# Mutating a nanobody against a TlpA disulfide reductase

The target is a TlpA disulfide reductase family protein from Brachymonas denitrificans, and the sequence shown may be a single domain of it.

Target sequence: MTSPRKNPAAAPTRRGWLGWAAAAAGLGAAGLAAWRFGAGPSVPQPPADWWSQRLAPPQGDGTVALSTFRGKPLVLNFWATWCPPCIRELPLLDAFYQQHRQNGLQMLGIAVDQPEAVTRFLRQRPLDFPVLLAGDAGMGLALPLGNNRNALPFSVLFNADGEALEHRLGEIDQNTLARWAGMVQLAKS

The site lies around the target's pair of cysteines and consists mostly of loops, with some helix and a little strand. The binder is a 121-residue nanobody, numbered sequentially along its chain.

Starting nanobody: QVQLQESGGGLVQAGGSLRLSCAASGRIGSIYLMGWYRQAPGKERELVATINSDGNTYYADSVRGRFTIARDNAKNTVYLQMNSLNPEDTAVYYCNAYIMDTPGNEVLSYWGQGTQVTVSS

A model of the two together, with the target as the first chain:
Amino acid sequence: MTSPRKNPAAAPTRRGWLGWAAAAAGLGAAGLAAWRFGAGPSVPQPPADWWSQRLAPPQGDGTVALSTFRGKPLVLNFWATWCPPCIRELPLLDAFYQQHRQNGLQMLGIAVDQPEAVTRFLRQRPLDFPVLLAGDAGMGLALPLGNNRNALPFSVLFNADGEALEHRLGEIDQNTLARWAGMVQLAKS
Amino acid sequence: QVQLQESGGGLVQAGGSLRLSCAASGRIGSIYLMGWYRQAPGKERELVATINSDGNTYYADSVRGRFTIARDNAKNTVYLQMNSLNPEDTAVYYCNAYIMDTPGNEVLSYWGQGTQVTVSS
């Protein structure tokens, strides 16, 4: 029962899926222990084929597979040029990337926007981290990562194995980024 | 609760015109982007047109020159004027809006339930 929709609306089965999470409440004791003893918060994991998706850069030919960003810690950020809180956080994200890229951090911006708008924006406000376009998938790329409200901005921290450790709905702050650096040990090398 | 209500769909002969409306209601802060998408039978949903809060517009190539998007900020309403319709324009048209709720840290996407447009030859 796979639906190949590229931009799925918030599925009516979200409450049923939350019911599954509640029905797994027998594992809630394990989740509580993980919370207290250093495992990050439990967040949805993308399906295996999520990483095989290919996105285009705002300029140039070809596409980039998302799996290119596995193997190292990754901060994934969904944004748009028309989204004011997205724009406000970009300097903080760019500074965080510059600080940690030599210690293995990868960062990827996925723009839910048109190529021309993104190209124009980046000419005026360059970023050091790569940006790819969501394209036809739109916010559907964020849904398996826990963005059930199609919110922007939306950021996800992955470890080197491609496991989602934590996500942030809405504008990210310095305290969250500092915690994320610790969770993937970026200061160690 | 934000709701988007489409109206203005229907049956029209090729070469005809229709005007779609979509009104946003409920607890509405700032609306940053409004637009129209469409989904024909057996096809994926595609972007038709958008208009941002500054009045800047975007149109898909398939509708450029025939469709016009406009918004009335006082009524929180977006319109799609569709001229020179052809059978390939037959689809369910969905209104979409990106709206910042108070307290202003995130922009949320909202969709209408869709309105059918059918263009007969």

All structures and outcomes here are computed predictions, and none comes from an experiment. Each step mutates the best design so far, called the template, and is compared with it. Mutated residues always belong to the nanobody.

## Step 1: L108G

What happens when this CDR3 leucine becomes glycine?

Result: Predicted affinity decreases sharply, so the starting design remains the template. L108 rests against the target's R149 and A151, whereas the glycine variant has no reliable bound position. Removing the side chain probably costs packing and loosens the loop.

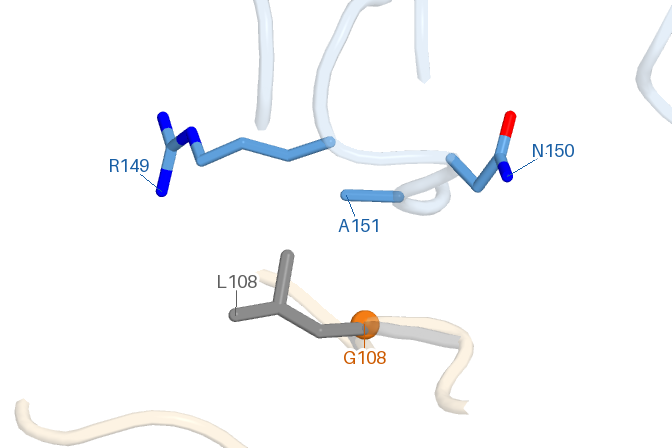
L108G beside target R149, N150 and A151, with the old side chain gray, the new one orange and target residues blue. In every panel, a dashed line is a polar contact in that particular model; a bond that most other predictions lack is treated as absent in the text.

## Step 2: Y32L and L108I

How does the nanobody fare with leucine in CDR1 and isoleucine in CDR3?

Result: The pair is expected to enhance affinity and becomes the template. Y32 touches the target's P84, while L32 reaches both P84 and W82, nonpolar rings that suit leucine. I108 only grazes target R149, N150 and A151, but the nanobody's M100 gains contact with P84, and its E106 with target G170. Neither mutation can be credited alone.

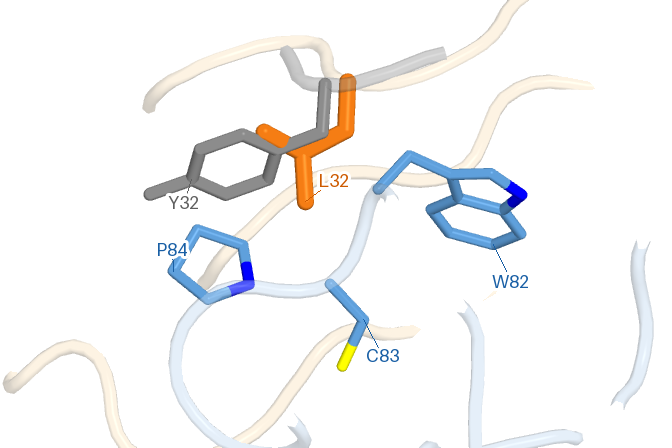
Y32L with target W82, C83 and P84.

## Step 3: E106R and S109I

What follows from a charge reversal and a nonpolar substitution, both in CDR3?

Result: The variant ranks lower and is set aside. E106 forms a salt bridge with the target's R149, so R106 puts two positive charges close together. I109 keeps the serine's backbone bond to target N150 and adds packing on W82 and M139. The nanobody's L47 gains target Q114, while its L32 loses W82. Repulsion may outweigh the gains, though the mutations are not separated.

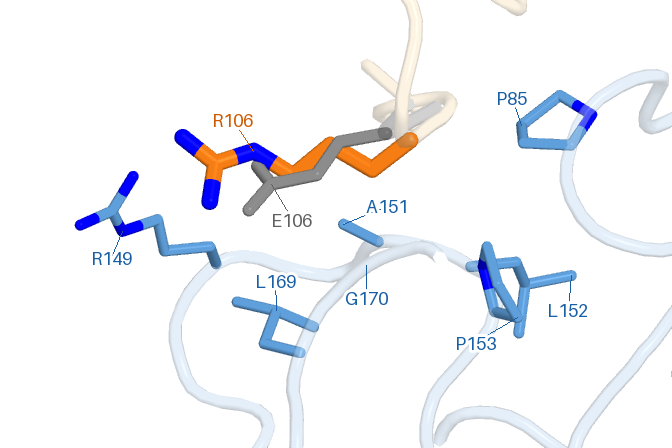
E106R with target residues including R149, L152 and G170.

## Step 4: S109D

What does aspartate do in place of this CDR3 serine?

Result: The modelled interaction gets much weaker, and the template stays. S109 lies against the target's N150 and bonds to it backbone to backbone. With D109, no convincing complex emerges. Target R149 is nearby, but a carboxylate here may lose water without reaching a compensating charge.

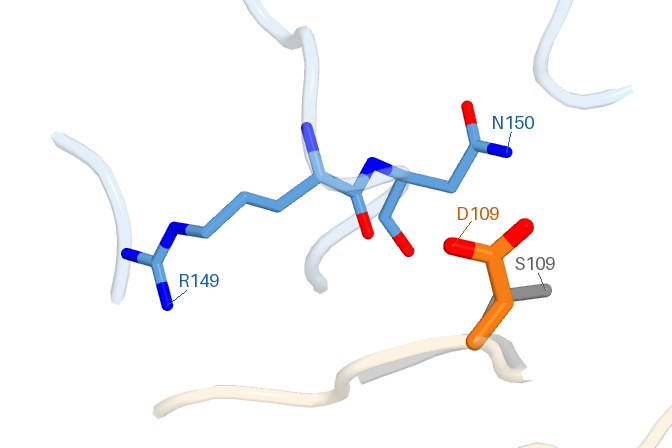
S109D laid onto the template's pose, beside target R149 and N150.

## Step 5: G104D and V107W

How does CDR3 respond to two larger side chains?

Result: Predicted affinity decreases greatly, and both mutations are dropped. The backbone of G104 bonds to the target's R88. V107 sits on target C83 and P85 and pairs its backbone with L152. The variant cannot be placed with confidence. Tryptophan may overfill the valine's space, or aspartate may strain the loop.

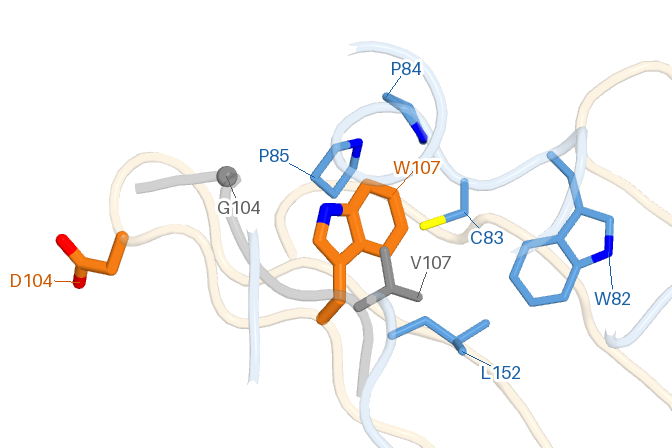
V107W and G104D laid onto the template's pose, with target residues including C83, P85 and L152.

## Step 6: Y98D

What if this CDR3 tyrosine becomes aspartate?

Result: The design ranks far lower, leaving the template unchanged. Y98 leans on the target's W82, while the aspartate variant finds no dependable binding mode. A negative charge is plausibly costly against this largely nonpolar surface.

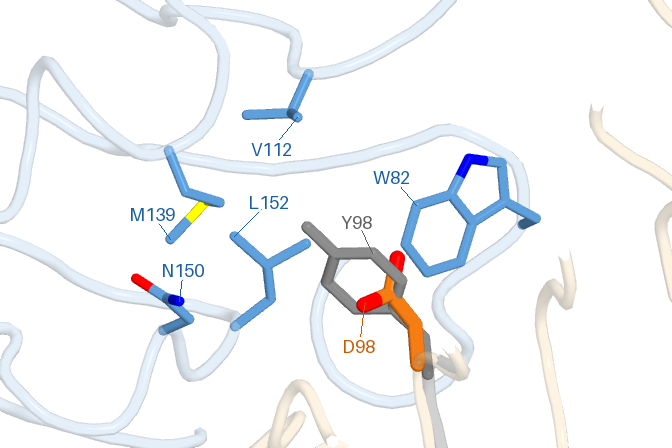
Y98D laid onto the template's pose, with target residues including W82, V112 and M139.

## Step 7: M100K and N105S

What comes of putting lysine and serine into CDR3?

Result: Together they are expected to reduce affinity severely, and neither is kept. M100 covers the target's P84, and N105 makes a backbone bond with target E171. The variant's placement is uncertain. Serine could in principle keep that bond, so a charge beside the proline is the likelier cause, although this is not isolated.

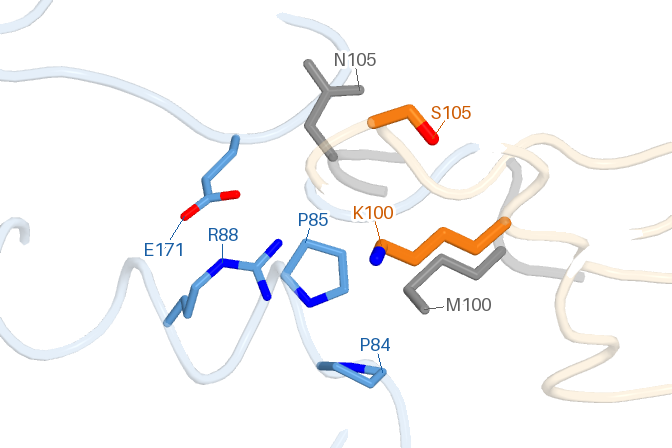
N105S and M100K with target P84, P85, R88 and E171.

## Step 8: L33G and Y98G

What is the effect of a glycine in each of CDR1 and CDR3?

Result: The modelled interaction gets far weaker, so the template stands. L33 and Y98 both press on the target's W82, but neither glycine holds a lasting contact. The nanobody shifts: its V107 meets W82, its Y58 leaves target Q114, and its E44 approaches the like-charged target D136. Stripping both side chains from the tryptophan probably removes an anchor.

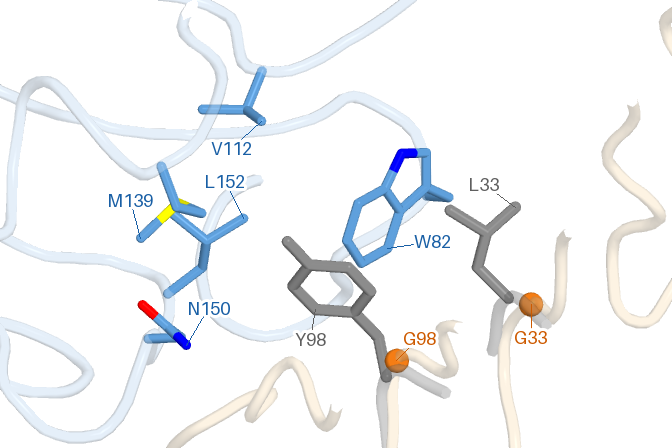
Y98G and L33G with target residues including W82, V112 and M139.

## Step 9: E106F

How does phenylalanine compare with this CDR3 glutamate?

Result: Predicted affinity decreases, and E106 stays. The ring lies against the target's R149 and G170 but cannot make the glutamate's salt bridge to R149. The nanobody also moves, and its L32 loses target W82. The added bulk may matter as well as the missing charge.

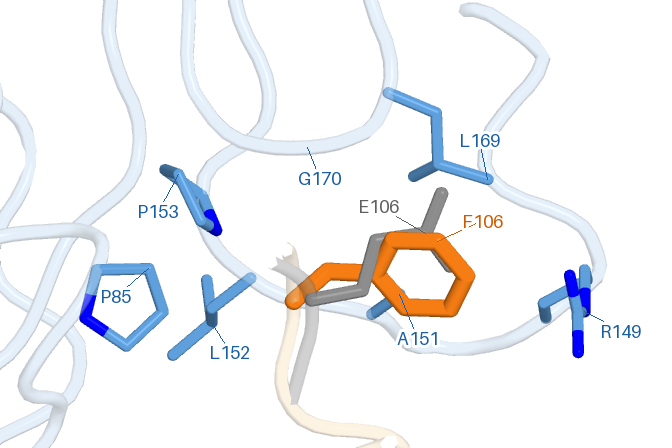
E106F with target residues including P85, R149 and G170.

## Step 10: L33K

What happens when this CDR1 leucine becomes lysine?

Result: The mutant ranks higher and takes over as the template. Like leucine, K33 packs on the target's W82, and it adds a salt bridge to target D136. The nanobody's L47 also reaches D136, while its E106 loses touch with target G170. Lysine seems to suit both neighbors, offering a hydrocarbon stem to the ring and a charged tip to the acid.

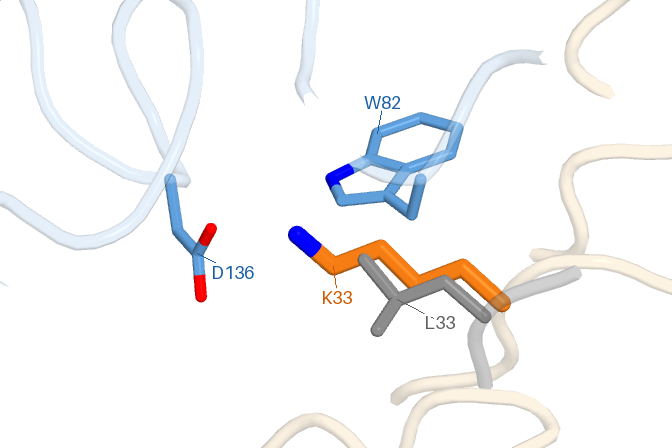
L33K with target W82 and D136.

## Step 11: G104A and S109T

What does an extra methyl group at each of two CDR3 positions do?

Result: The pair is expected to reduce affinity and is not carried forward. A104 keeps the backbone bond to the target's R88. In this template S109 pairs its backbone with target R149 and touches N150, whereas T109 hydrogen-bonds to the N150 backbone. The nanobody's L47 loses target D136. These modest changes do not clearly explain the outcome.

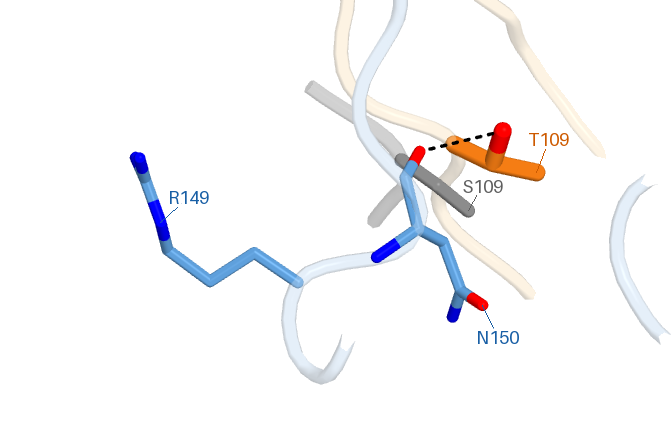
S109T beside target R149 and N150.

## Step 12: Y98N

How does asparagine serve in place of this CDR3 tyrosine?

Result: Predicted affinity is essentially unchanged, and the template keeps Y98. N98 still contacts the target's W82, so an aromatic ring appears optional. The contrast with the similarly shaped aspartate suggests that charge matters, although that step used an earlier template.

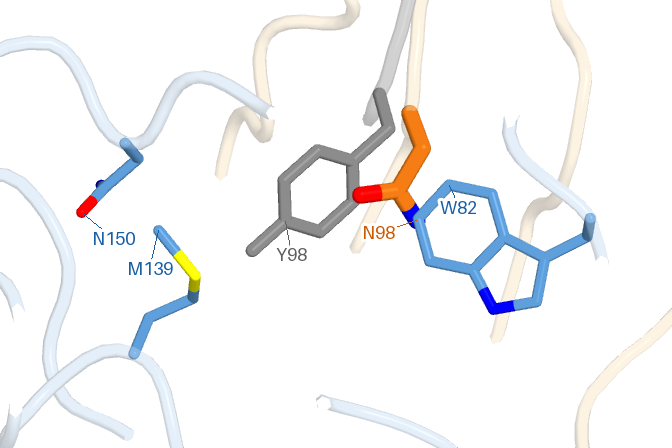
Y98N with target W82, M139 and N150.

## Step 13: L32F and Y98R

What about phenylalanine in CDR1 together with arginine in CDR3?

Result: This combination ranks far lower and is discarded. F32 keeps the target's P84 but loses the leucine's contact with W82. R98 stays on W82 and bonds to the backbone of target D136, while the nanobody's Y37 gains target A137. The contacts hardly account for so large a drop, though crowding or a second positive charge near the nanobody's K33 might contribute.

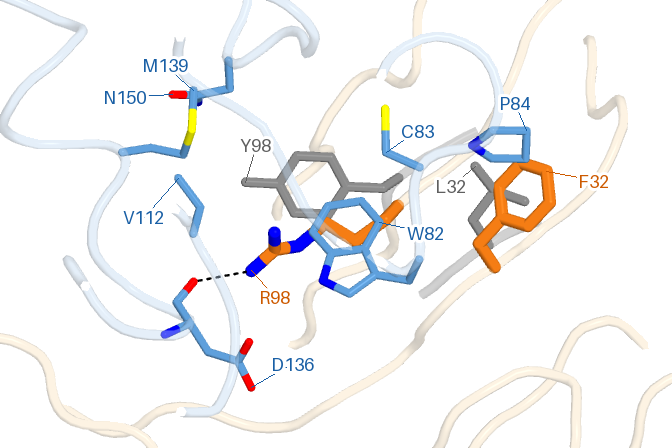
Y98R and L32F with target residues including W82, P84 and D136.

## Step 14: N105Q

What changes when this CDR3 amide is lengthened by one carbon?

Result: The modelled interaction stays about as strong, and the template is retained. Q105 makes the same backbone bond to the target's E171 as N105, which probably explains the tolerance. The nanobody's Y37 picks up target A137 without evident benefit.

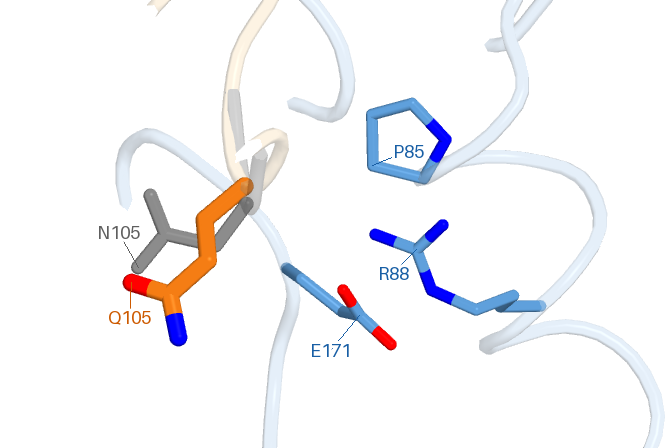
N105Q with target P85, R88 and E171.

## Step 15: T50N

How does asparagine compare with this CDR2 threonine?

Result: The two rank about level, so T50 remains. Each hydrogen-bonds to the target's D136, suggesting that a hydroxyl and an amide serve similarly as donors here.

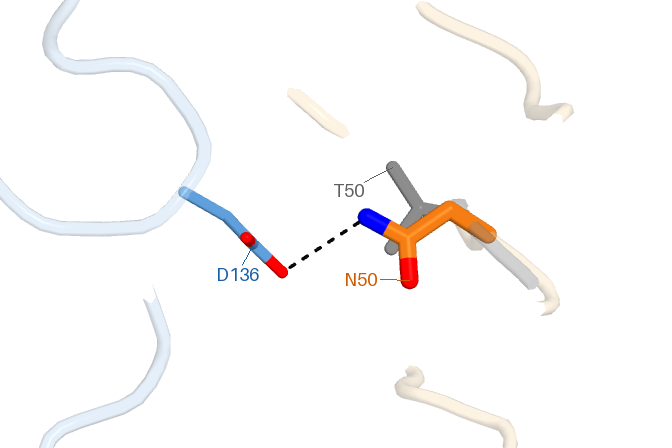
T50N beside target D136.

## Step 16: S109L

What does leucine do in place of this CDR3 serine?

Result: Predicted affinity increases, making this the template. L109 still touches the target's N150, pairs its backbone with N150 instead of R149, and extends to target M139. The nanobody's Y98 also meets M139, and its Y37 contacts target A137 and bonds to the D136 backbone. Nonpolar packing on the methionine probably helps. Isoleucine reached it too in step 3, where E106R may have masked any benefit.

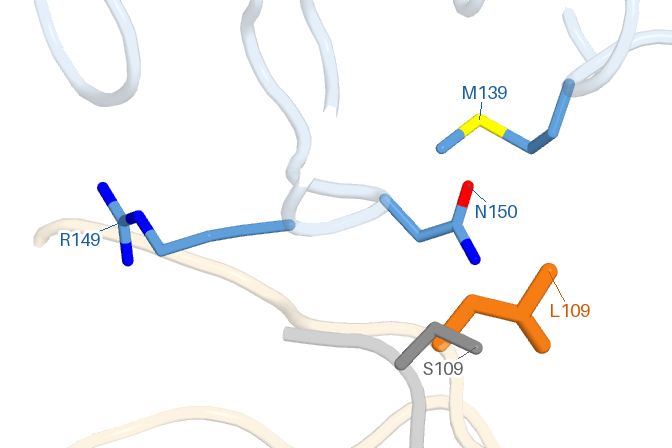
S109L with target M139, R149 and N150.

## Step 17: Y58N and E106G

What follows from smaller residues in both CDR2 and CDR3?

Result: The variant ranks about the same, and the template holds. N58 keeps the tyrosine's contact with the target's Q114 and adds a hydrogen bond to target D136. G106 gives up the salt bridge to target R149 and only brushes nearby residues, while the nanobody's M100 and I108 gain target P85 and A151, respectively. Either the gains offset the loss or the salt bridge contributes little.

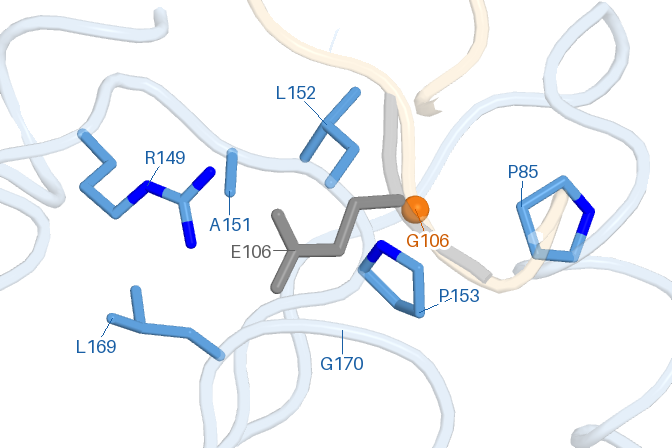
E106G with target residues including P85, R149 and G170.

## The overall best design

The template from step 16 is the best design, carrying Y32L, L33K, L108I and S109L. It ranks far higher than the starting nanobody, and its interface is predicted with confidence.

Final nanobody: QVQLQESGGGLVQAGGSLRLSCAASGRIGSILKMGWYRQAPGKERELVATINSDGNTYYADSVRGRFTIARDNAKNTVYLQMNSLNPEDTAVYYCNAYIMDTPGNEVILYWGQGTQVTVSS

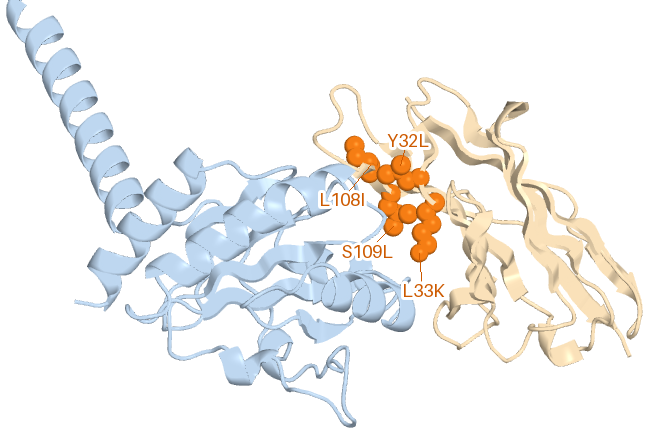
The final complex, with the target pale blue, the nanobody pale orange and side chains that differ from the start as orange spheres.

## What this target wants

The predictions favor covering the target's W82 and neighboring prolines with nonpolar surface, supplied by the nanobody's L32, Y98, M100, V107 and the stem of K33. They also favor a positive tip at nanobody position 33 for target D136, a hydrogen-bond donor at 50 for the same acid, and leucine at 109 for target M139.

CDR3 adds backbone bonds from positions 104, 105, 107 and 109 to the target's R88, E171, L152 and N150, respectively. There is some latitude: position 105 accepts glutamine, and 98 accepts asparagine. At 106, glutamate complements target R149, though glycine is tolerated alongside Y58N.

The predictions disfavor glycine at nanobody position 108, aspartate at 98 or 109, phenylalanine at 106, and glycines at both 33 and 98. Arginine at 98 or 106, lysine at 100, tryptophan at 107 and replacements for G104 also call for caution, though each appears only alongside another mutation.